The binder covers a patch of onchocystatin, a cystatin from Ascaridoidea roundworms, where a glycine-rich segment, a loop of small nonpolar residues and a proline–tryptophan pair lie alongside neighboring strands and a helix.

Target sequence: MHTATKGLSVLIVYWLSAQMASAEGMVGGWREQSVDDKDLKELSWRAMKGINEQSNDMYHLMPIKLLAAKSQVVAGMQYELEILVGQSQCRKNELSSEDVNAENCQEKKGGRRQIYVVTVWQKPWENFEQFTIKAIKEAS

Starting nanobody (VHH): QLQLVESGGGLVQAGGSLRLSCTASGSTAIMGWFRQGPGKEREFVAHIIVSSGETYYADSVKGRFTISRDNAKNTLYLQMNSLKSEDTAVYYCAATRGISSLKLVWGKGTRVTVSS

Co-folded model of the target and the binder:
Amino acid sequence: MHTATKGLSVLIVYWLSAQMASAEGMVGGWREQSVDDKDLKELSWRAMKGINEQSNDMYHLMPIKLLAAKSQVVAGMQYELEILVGQSQCRKNELSSEDVNAENCQEKKGGRRQIYVVTVWQKPWENFEQFTIKAIKEAS
Amino acid sequence: QLQLVESGGGLVQAGGSLRLSCTASGSTAIMGWFRQGPGKEREFVAHIIVSSGETYYADSVKGRFTISRDNAKNTLYLQMNSLKSEDTAVYYCAATRGISSLKLVWGKGTRVTVSS
């Protein structure tokens, strides 16, 4: 009956984890945010600078859609953004990164898309904002 | 145009308590308390998310200070207990209008002096 015993131990761990996650979500935990929030969409564009600096793609990458967002209260705020990112028509050797925006660049037809998970830490009283790429996932 | 008005500062003996208030003239997304002691930089004390009531405290004040808000009065509070001389500072209320905004609106501050 060791299989049943191990199965029971796993269920207990899952139950406890679920209970603890629920309690933490009520105080200082992660809270879902609207993907339609204009400030968070603007934050998605600001995140692209770091993404493009790390990318070896010959095209500038651009945000296509904010898929999910959540926030956590810390010293300041921490956000996690799930961004659908695509290749733009803008080539890196023809347009500087400072000029990459919705007016100058459109998504490349048939271009590659990926999902970027980015964390952002903001401390407004220091005028501080730090982006970190947490994960890159395949779209679809 | 958002304005924040603090009140409740004063002189209090060490070990005592004091309650600060901050009334906002309009909507806010995040509100908080900050302080600047003599010869020190302004430091974070506590903040609250207006929509959820979630709070966060600096380690130096955990267990002694409580941040809260009265939605009907649009007023932020800081209950300060077990005060120490190190808590002597000008206390500032601050707020953002958006959840991911870096732009803070500051109050003018209220002075708290903790005597030994």

Every structure and outcome here is a computed prediction, and no binding has been measured. Each round mutates the incumbent, the best design so far. Mutated residues belong to the binder, and the residues they contact belong to the target. Numbering runs sequentially along each chain, not by an antibody scheme.

## Round 1: G98D+K103R

Grafting G98D+K103R onto the starting design loosens its predicted grip. Beforehand, G98 only grazes target D39, and K103 has no lasting contact. The variant has no reliable pose, so repulsion between the two aspartates is only a possibility. The starting design stays.

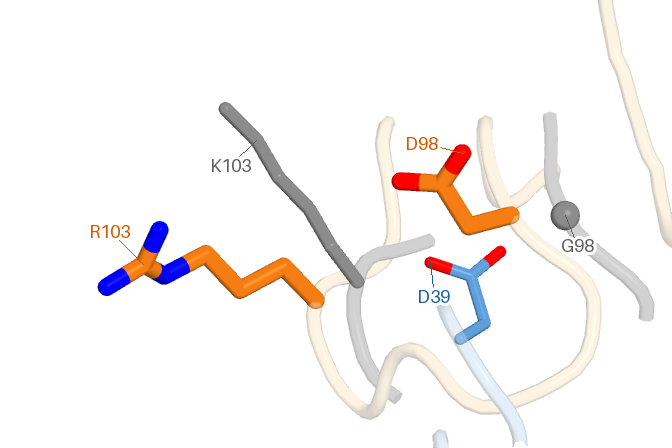
G98D+K103R near target D39, with old side chains gray, new ones orange and target residues blue. Here and below, any dashes link polar atoms that lie close in one sampled model; the discussion ignores those that don't recur across predictions.

## Round 2: T55V

T55V appears to have little effect on predicted binding. Threonine brushes target V73, while valine brushes M26, V27 and V73. Neither packs firmly, and the mutation is not kept.

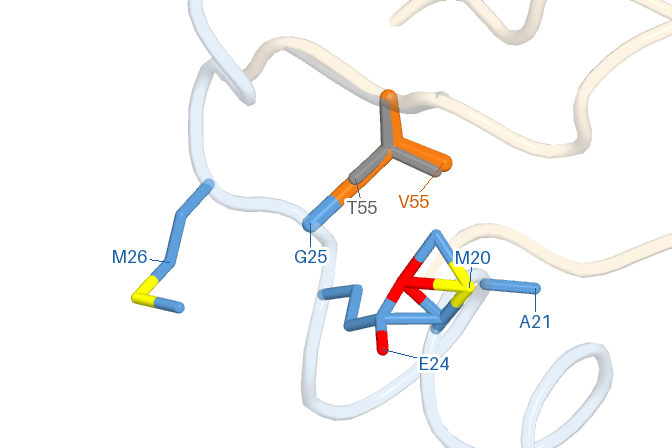
T55V near target E24, G25 and M26, with the old binder laid onto the new pose.

## Round 3: E54D

Following E54D, the binder is predicted to bind more strongly. Glutamate forms a salt bridge with target R31 and rests on V73; aspartate keeps the bridge and rests on R31 itself. The shorter side chain may hold the charge pair with less flexibility to lose. E54D is carried forward.

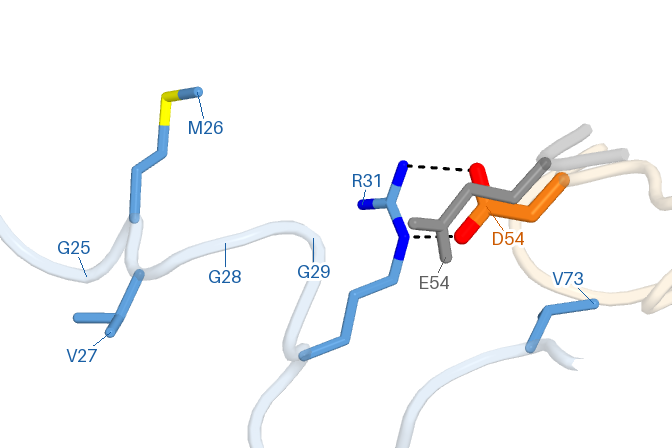
E54D among target V27, G28, R31 and V73.

## Round 4: S52R+L102G

For the S52R+L102G variant, computed affinity declines sharply. In the incumbent, S52 lies against target R31, and L102 covers target Q122, P124 and E129. The variant cannot be placed confidently. Arginine may repel R31 and glycine removes a packing side chain, so either could be responsible.

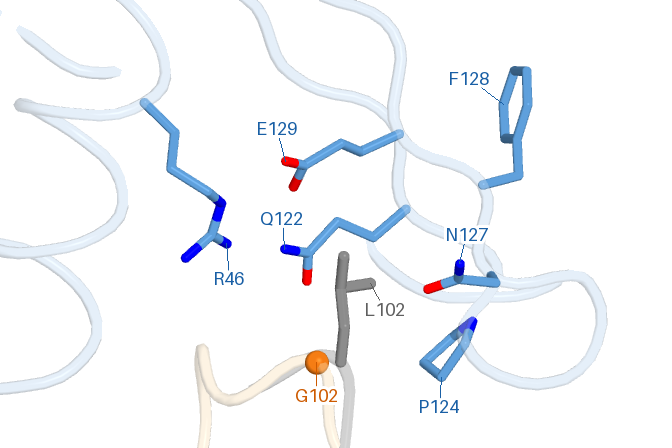
L102G near target Q122, P124 and E129, with the variant laid onto the earlier pose.

## Round 5: H47Y

Against the incumbent, H47Y likely loses on predicted binding, and by a wide margin. Histidine packs against target V73 and G76 and hydrogen-bonds to the backbone of V74 and G76. No dependable pose emerges with tyrosine, whose larger ring may fit this loop poorly.

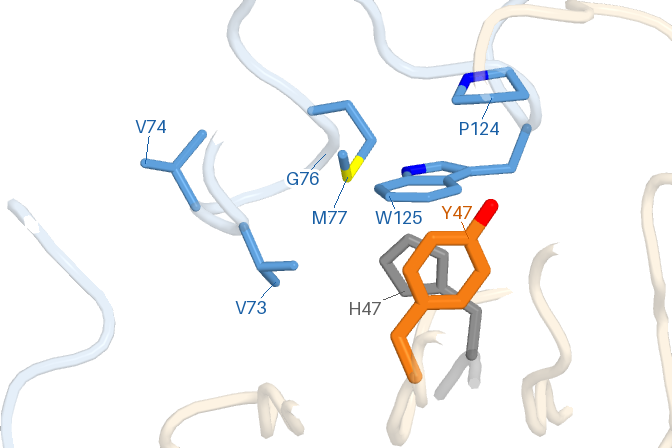
H47Y beside target V73, V74, G76 and W125.

## Round 6: I49V

What is modeled here is I49V, and it appears to enhance binding greatly. Both side chains contact target V73 and M77, while binder I99 gains packing against target Y79. Losing one carbon may let the binder seat better, though the contacts hardly explain so large an effect. I49V joins the incumbent.

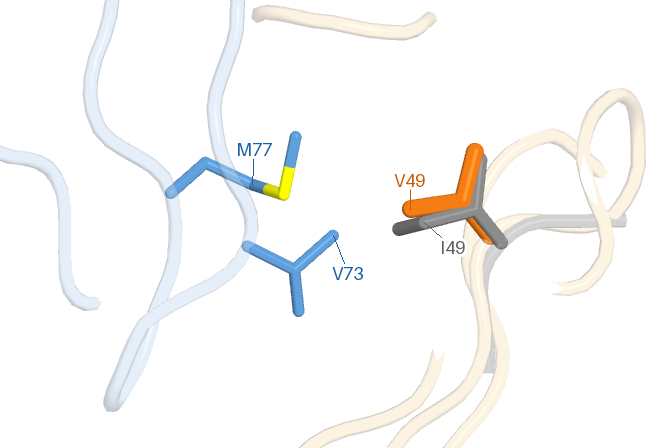
I49V against target V73 and M77.

## Round 7: H47E+S101F

Grafting H47E+S101F onto the incumbent greatly loosens its modeled grip. E47 still touches target V73 and G76 but lacks histidine's hydrogen bonds. F101 packs against target M77 and P124, where serine only skimmed Q122 and P124. Binder S100 now leans on target D39, but loses its hydrogen bonds to D39 and Q122 and its packing with Y79. The lost bonds plausibly outweigh the added packing.

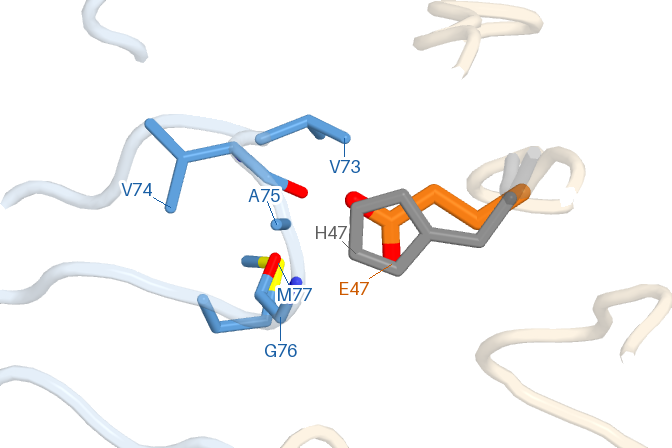
H47E beside target V73 through M77.

## Round 8: Y56L

Y56L appears to impair predicted binding severely. Tyrosine lies across target V73, V74 and A75, and the leucine variant finds no convincing pose. A broad, flat ring probably covers these small residues better than a branched chain can.

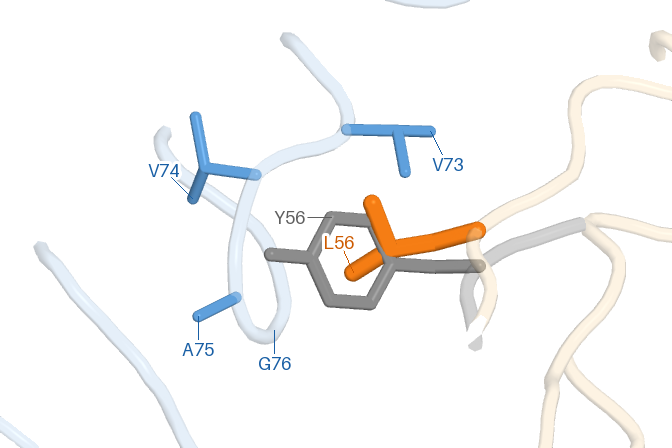
Y56L beside target V73 through G76.

## Round 9: T55V

Following T55V, now alongside E54D and I49V, the binder is expected to bind about as strongly as before. Valine adds only glancing contacts with target G25 and M26 to the existing one with V73. Threonine stays.

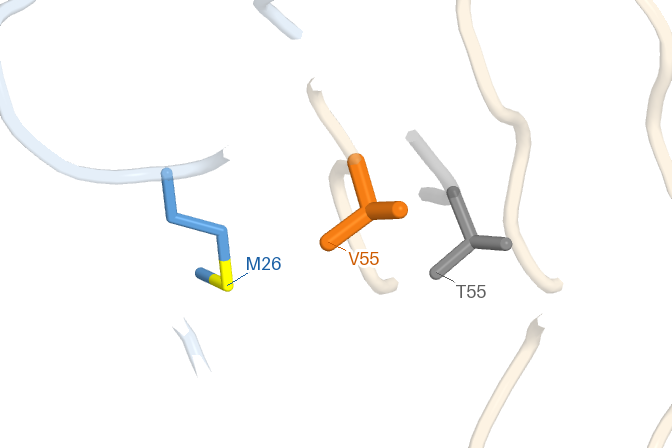
T55V near target M26.

## Round 10: I99L+S100G

For the I99L+S100G variant, predicted affinity improves. Position 99 keeps target Y79 and trades L40 for Q33. Position 100 gives up a hydrogen bond to target D39 and packing with Y79, but its backbone now bonds to R46 and Y79 as well as Q122. Glycine's flexibility may allow this, though neither mutation is tested alone. Both are carried forward.

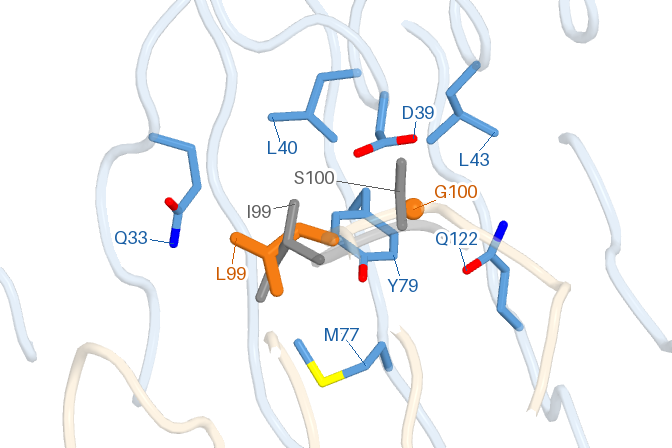
I99L+S100G among target Q33, D39, L40, Y79 and Q122.

## Round 11: G100W+L102Q

Against the incumbent, G100W+L102Q likely loses on computed binding. Tryptophan spreads over target Q33, D37, D39, L40, A69 and Y79, without glycine's backbone bonds. Q102 keeps target Q122 and P124, loses E129 and bonds to the F128 backbone. Binder L99 swaps its packing with target Y79 for a backbone bond. Wider contact seemingly fails to repay these losses.

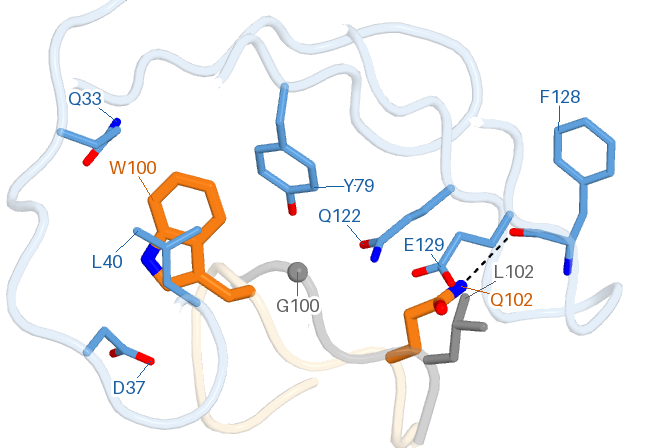
G100W+L102Q among target Q33, L40, Y79, Q122 and F128.

## Round 12: T96V

Modeling T96V suggests that binding is essentially unaffected. Valine settles against target P124, which threonine only grazes, but this brings no clear benefit. The incumbent stands.

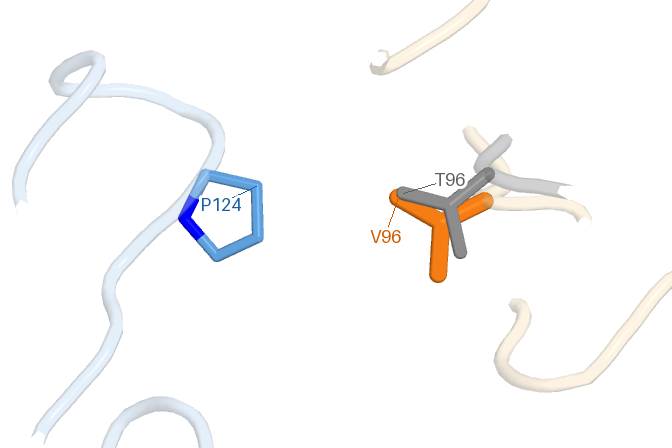
T96V beside target P124.

## Round 13: S52A+L104I

Grafting S52A+L104I onto the incumbent leaves its predicted grip about unchanged. Position 52 still meets target R31, position 104 still meets target P124 and W125, and binder D54 gains packing with R31. These conservative mutations seem tolerated, but neither is kept.

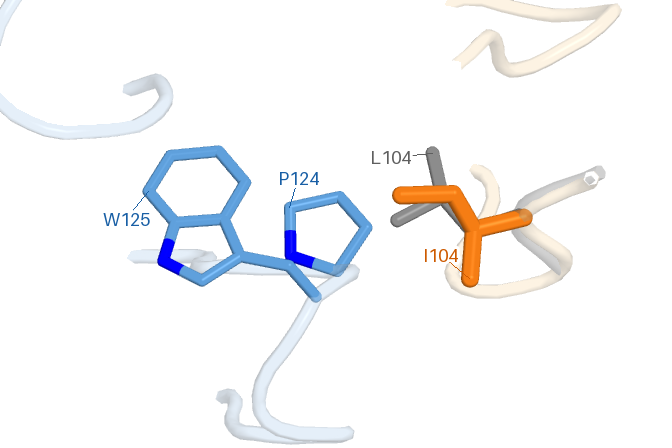
L104I beside target P124 and W125.

## Round 14: I30L

I30L appears to make little difference to modeled binding. Either isomer rests on target M77, and binder L99 loses its contact with target Q33 at no evident cost. Isoleucine stays.

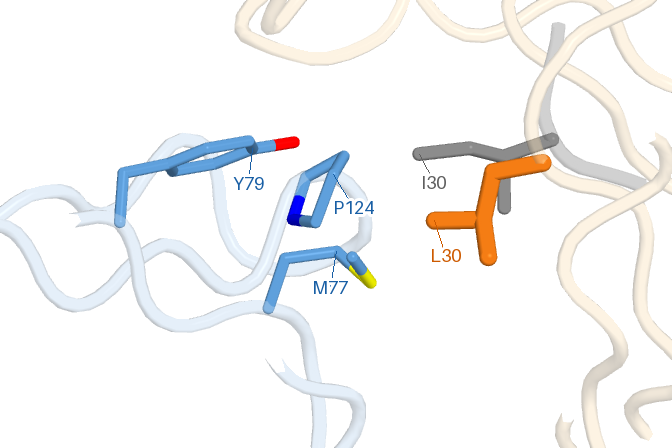
I30L near target M77, Y79 and P124.

## Round 15: T96V+L104V

Following T96V+L104V, predicted binding is stronger. V96 firms up the contact with target P124, while V104 keeps P124 and releases W125. Binder H47 now reaches target W125, and binder S101 reaches target D39. Since T96V alone ties, the gain probably comes from L104V or from the pairing. Both join the incumbent.

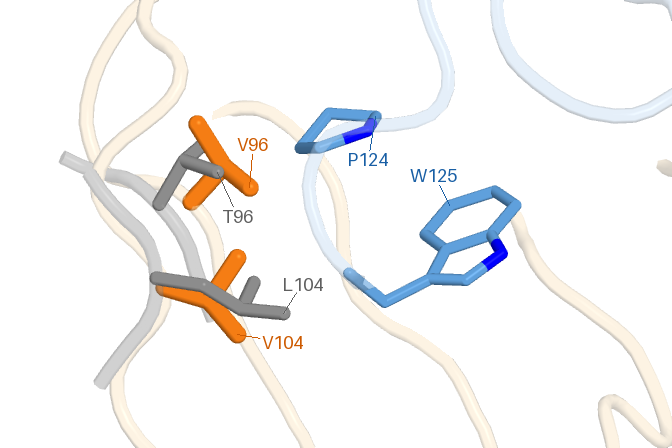
T96V+L104V beside target P124 and W125.

## Round 16: L99F

For the L99F variant, computed affinity holds roughly steady. Phenylalanine keeps target Q33 and Y79 and adds L40 and M77. The site seems to accept a ring without rewarding it, and leucine stays.

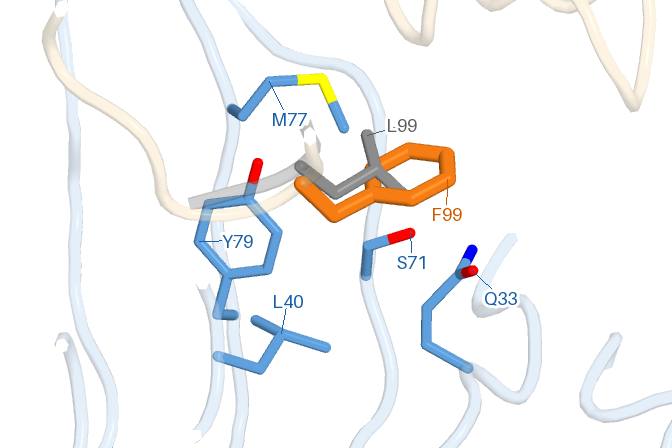
L99F among target Q33, L40, M77 and Y79.

## Round 17: I30F+H47Y

Against the incumbent, I30F+H47Y likely loses heavily on predicted binding. Position 30 leaves target M77 for P124 and W125, and binder V49 loses target V73. Y47 retains histidine's contacts, including the hydrogen bonds, so those alone seem insufficient. Round 5 makes tyrosine a suspect, though both larger side chains may crowd the interface.

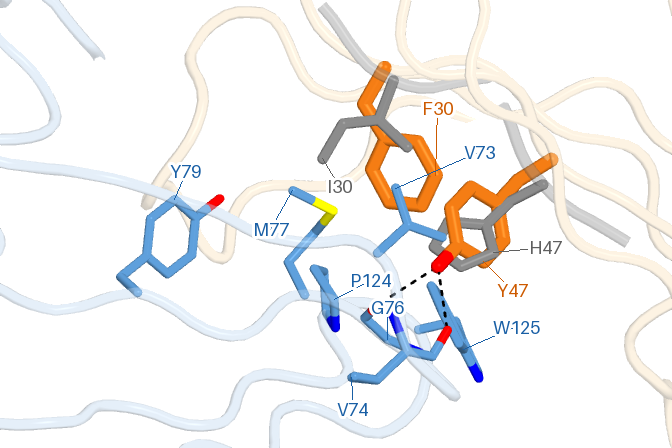
I30F+H47Y among target V73, G76, M77, P124 and W125.

## Round 18: D54T+Y56H

What is modeled in this case is D54T+Y56H, and it appears to impair binding greatly. T54 keeps target V73 but loses V27, G28 and the R31 salt bridge. H56 keeps target V74 and A75 but loses V73. Either set of losses could explain the drop, and neither mutation is kept.

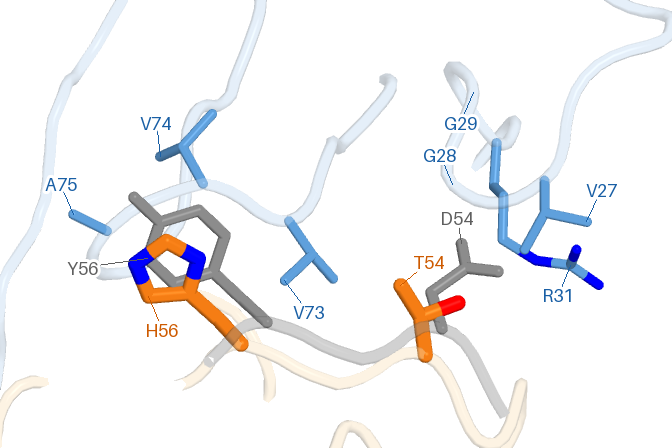
D54T+Y56H among target V27, G28, R31 and V73 through A75.

## The best design

The best design carries I49V+E54D+T96V+I99L+S100G+L104V. It is predicted to bind far better than the start, with a confidently modeled interface.

Final sequence: QLQLVESGGGLVQAGGSLRLSCTASGSTAIMGWFRQGPGKEREFVAHIVVSSGDTYYADSVKGRFTISRDNAKNTLYLQMNSLKSEDTAVYYCAAVRGLGSLKVVWGKGTRVTVSS

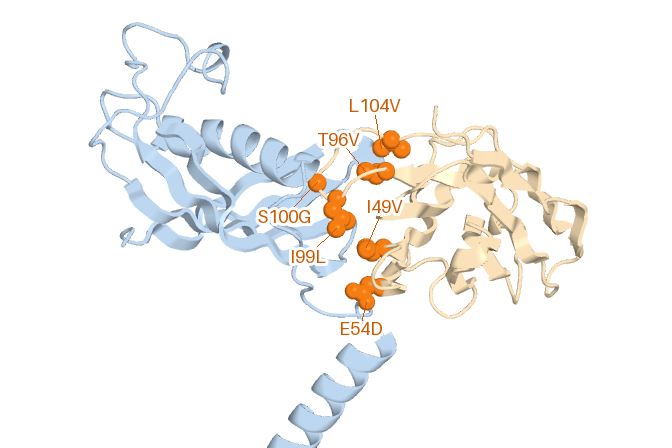
The final complex, with the target pale blue, the binder pale orange and side chains that differ from the start as orange spheres.

## What this target wants

The predictions favor a close fit around target V73 through M77: histidine at binder position 47 to bond to the loop backbone, compact valine at 49, tyrosine at 56, and isoleucine or leucine at 30. Target R31 is best met by aspartate at 54, with serine or alanine at 52.

Target P124 and W125 suit nonpolar partners. Binder V96, L102 and V104 surround the proline, while binder F34, F44 and W106, never varied here, meet the tryptophan. Near target Y79, the favored pairing is a hydrophobic residue at 99 and glycine at 100, with its backbone free to hydrogen-bond.

The predictions argue against replacing binder H47 or Y56. On the evidence of paired mutations only, they also discourage losing the charge at 54 or the leucine at 102, adding an acid at 98, and placing bulky residues at 30, 52, 100 or 101. Every predicted gain includes a shortened side chain, which suggests that fit matters more here than added bulk.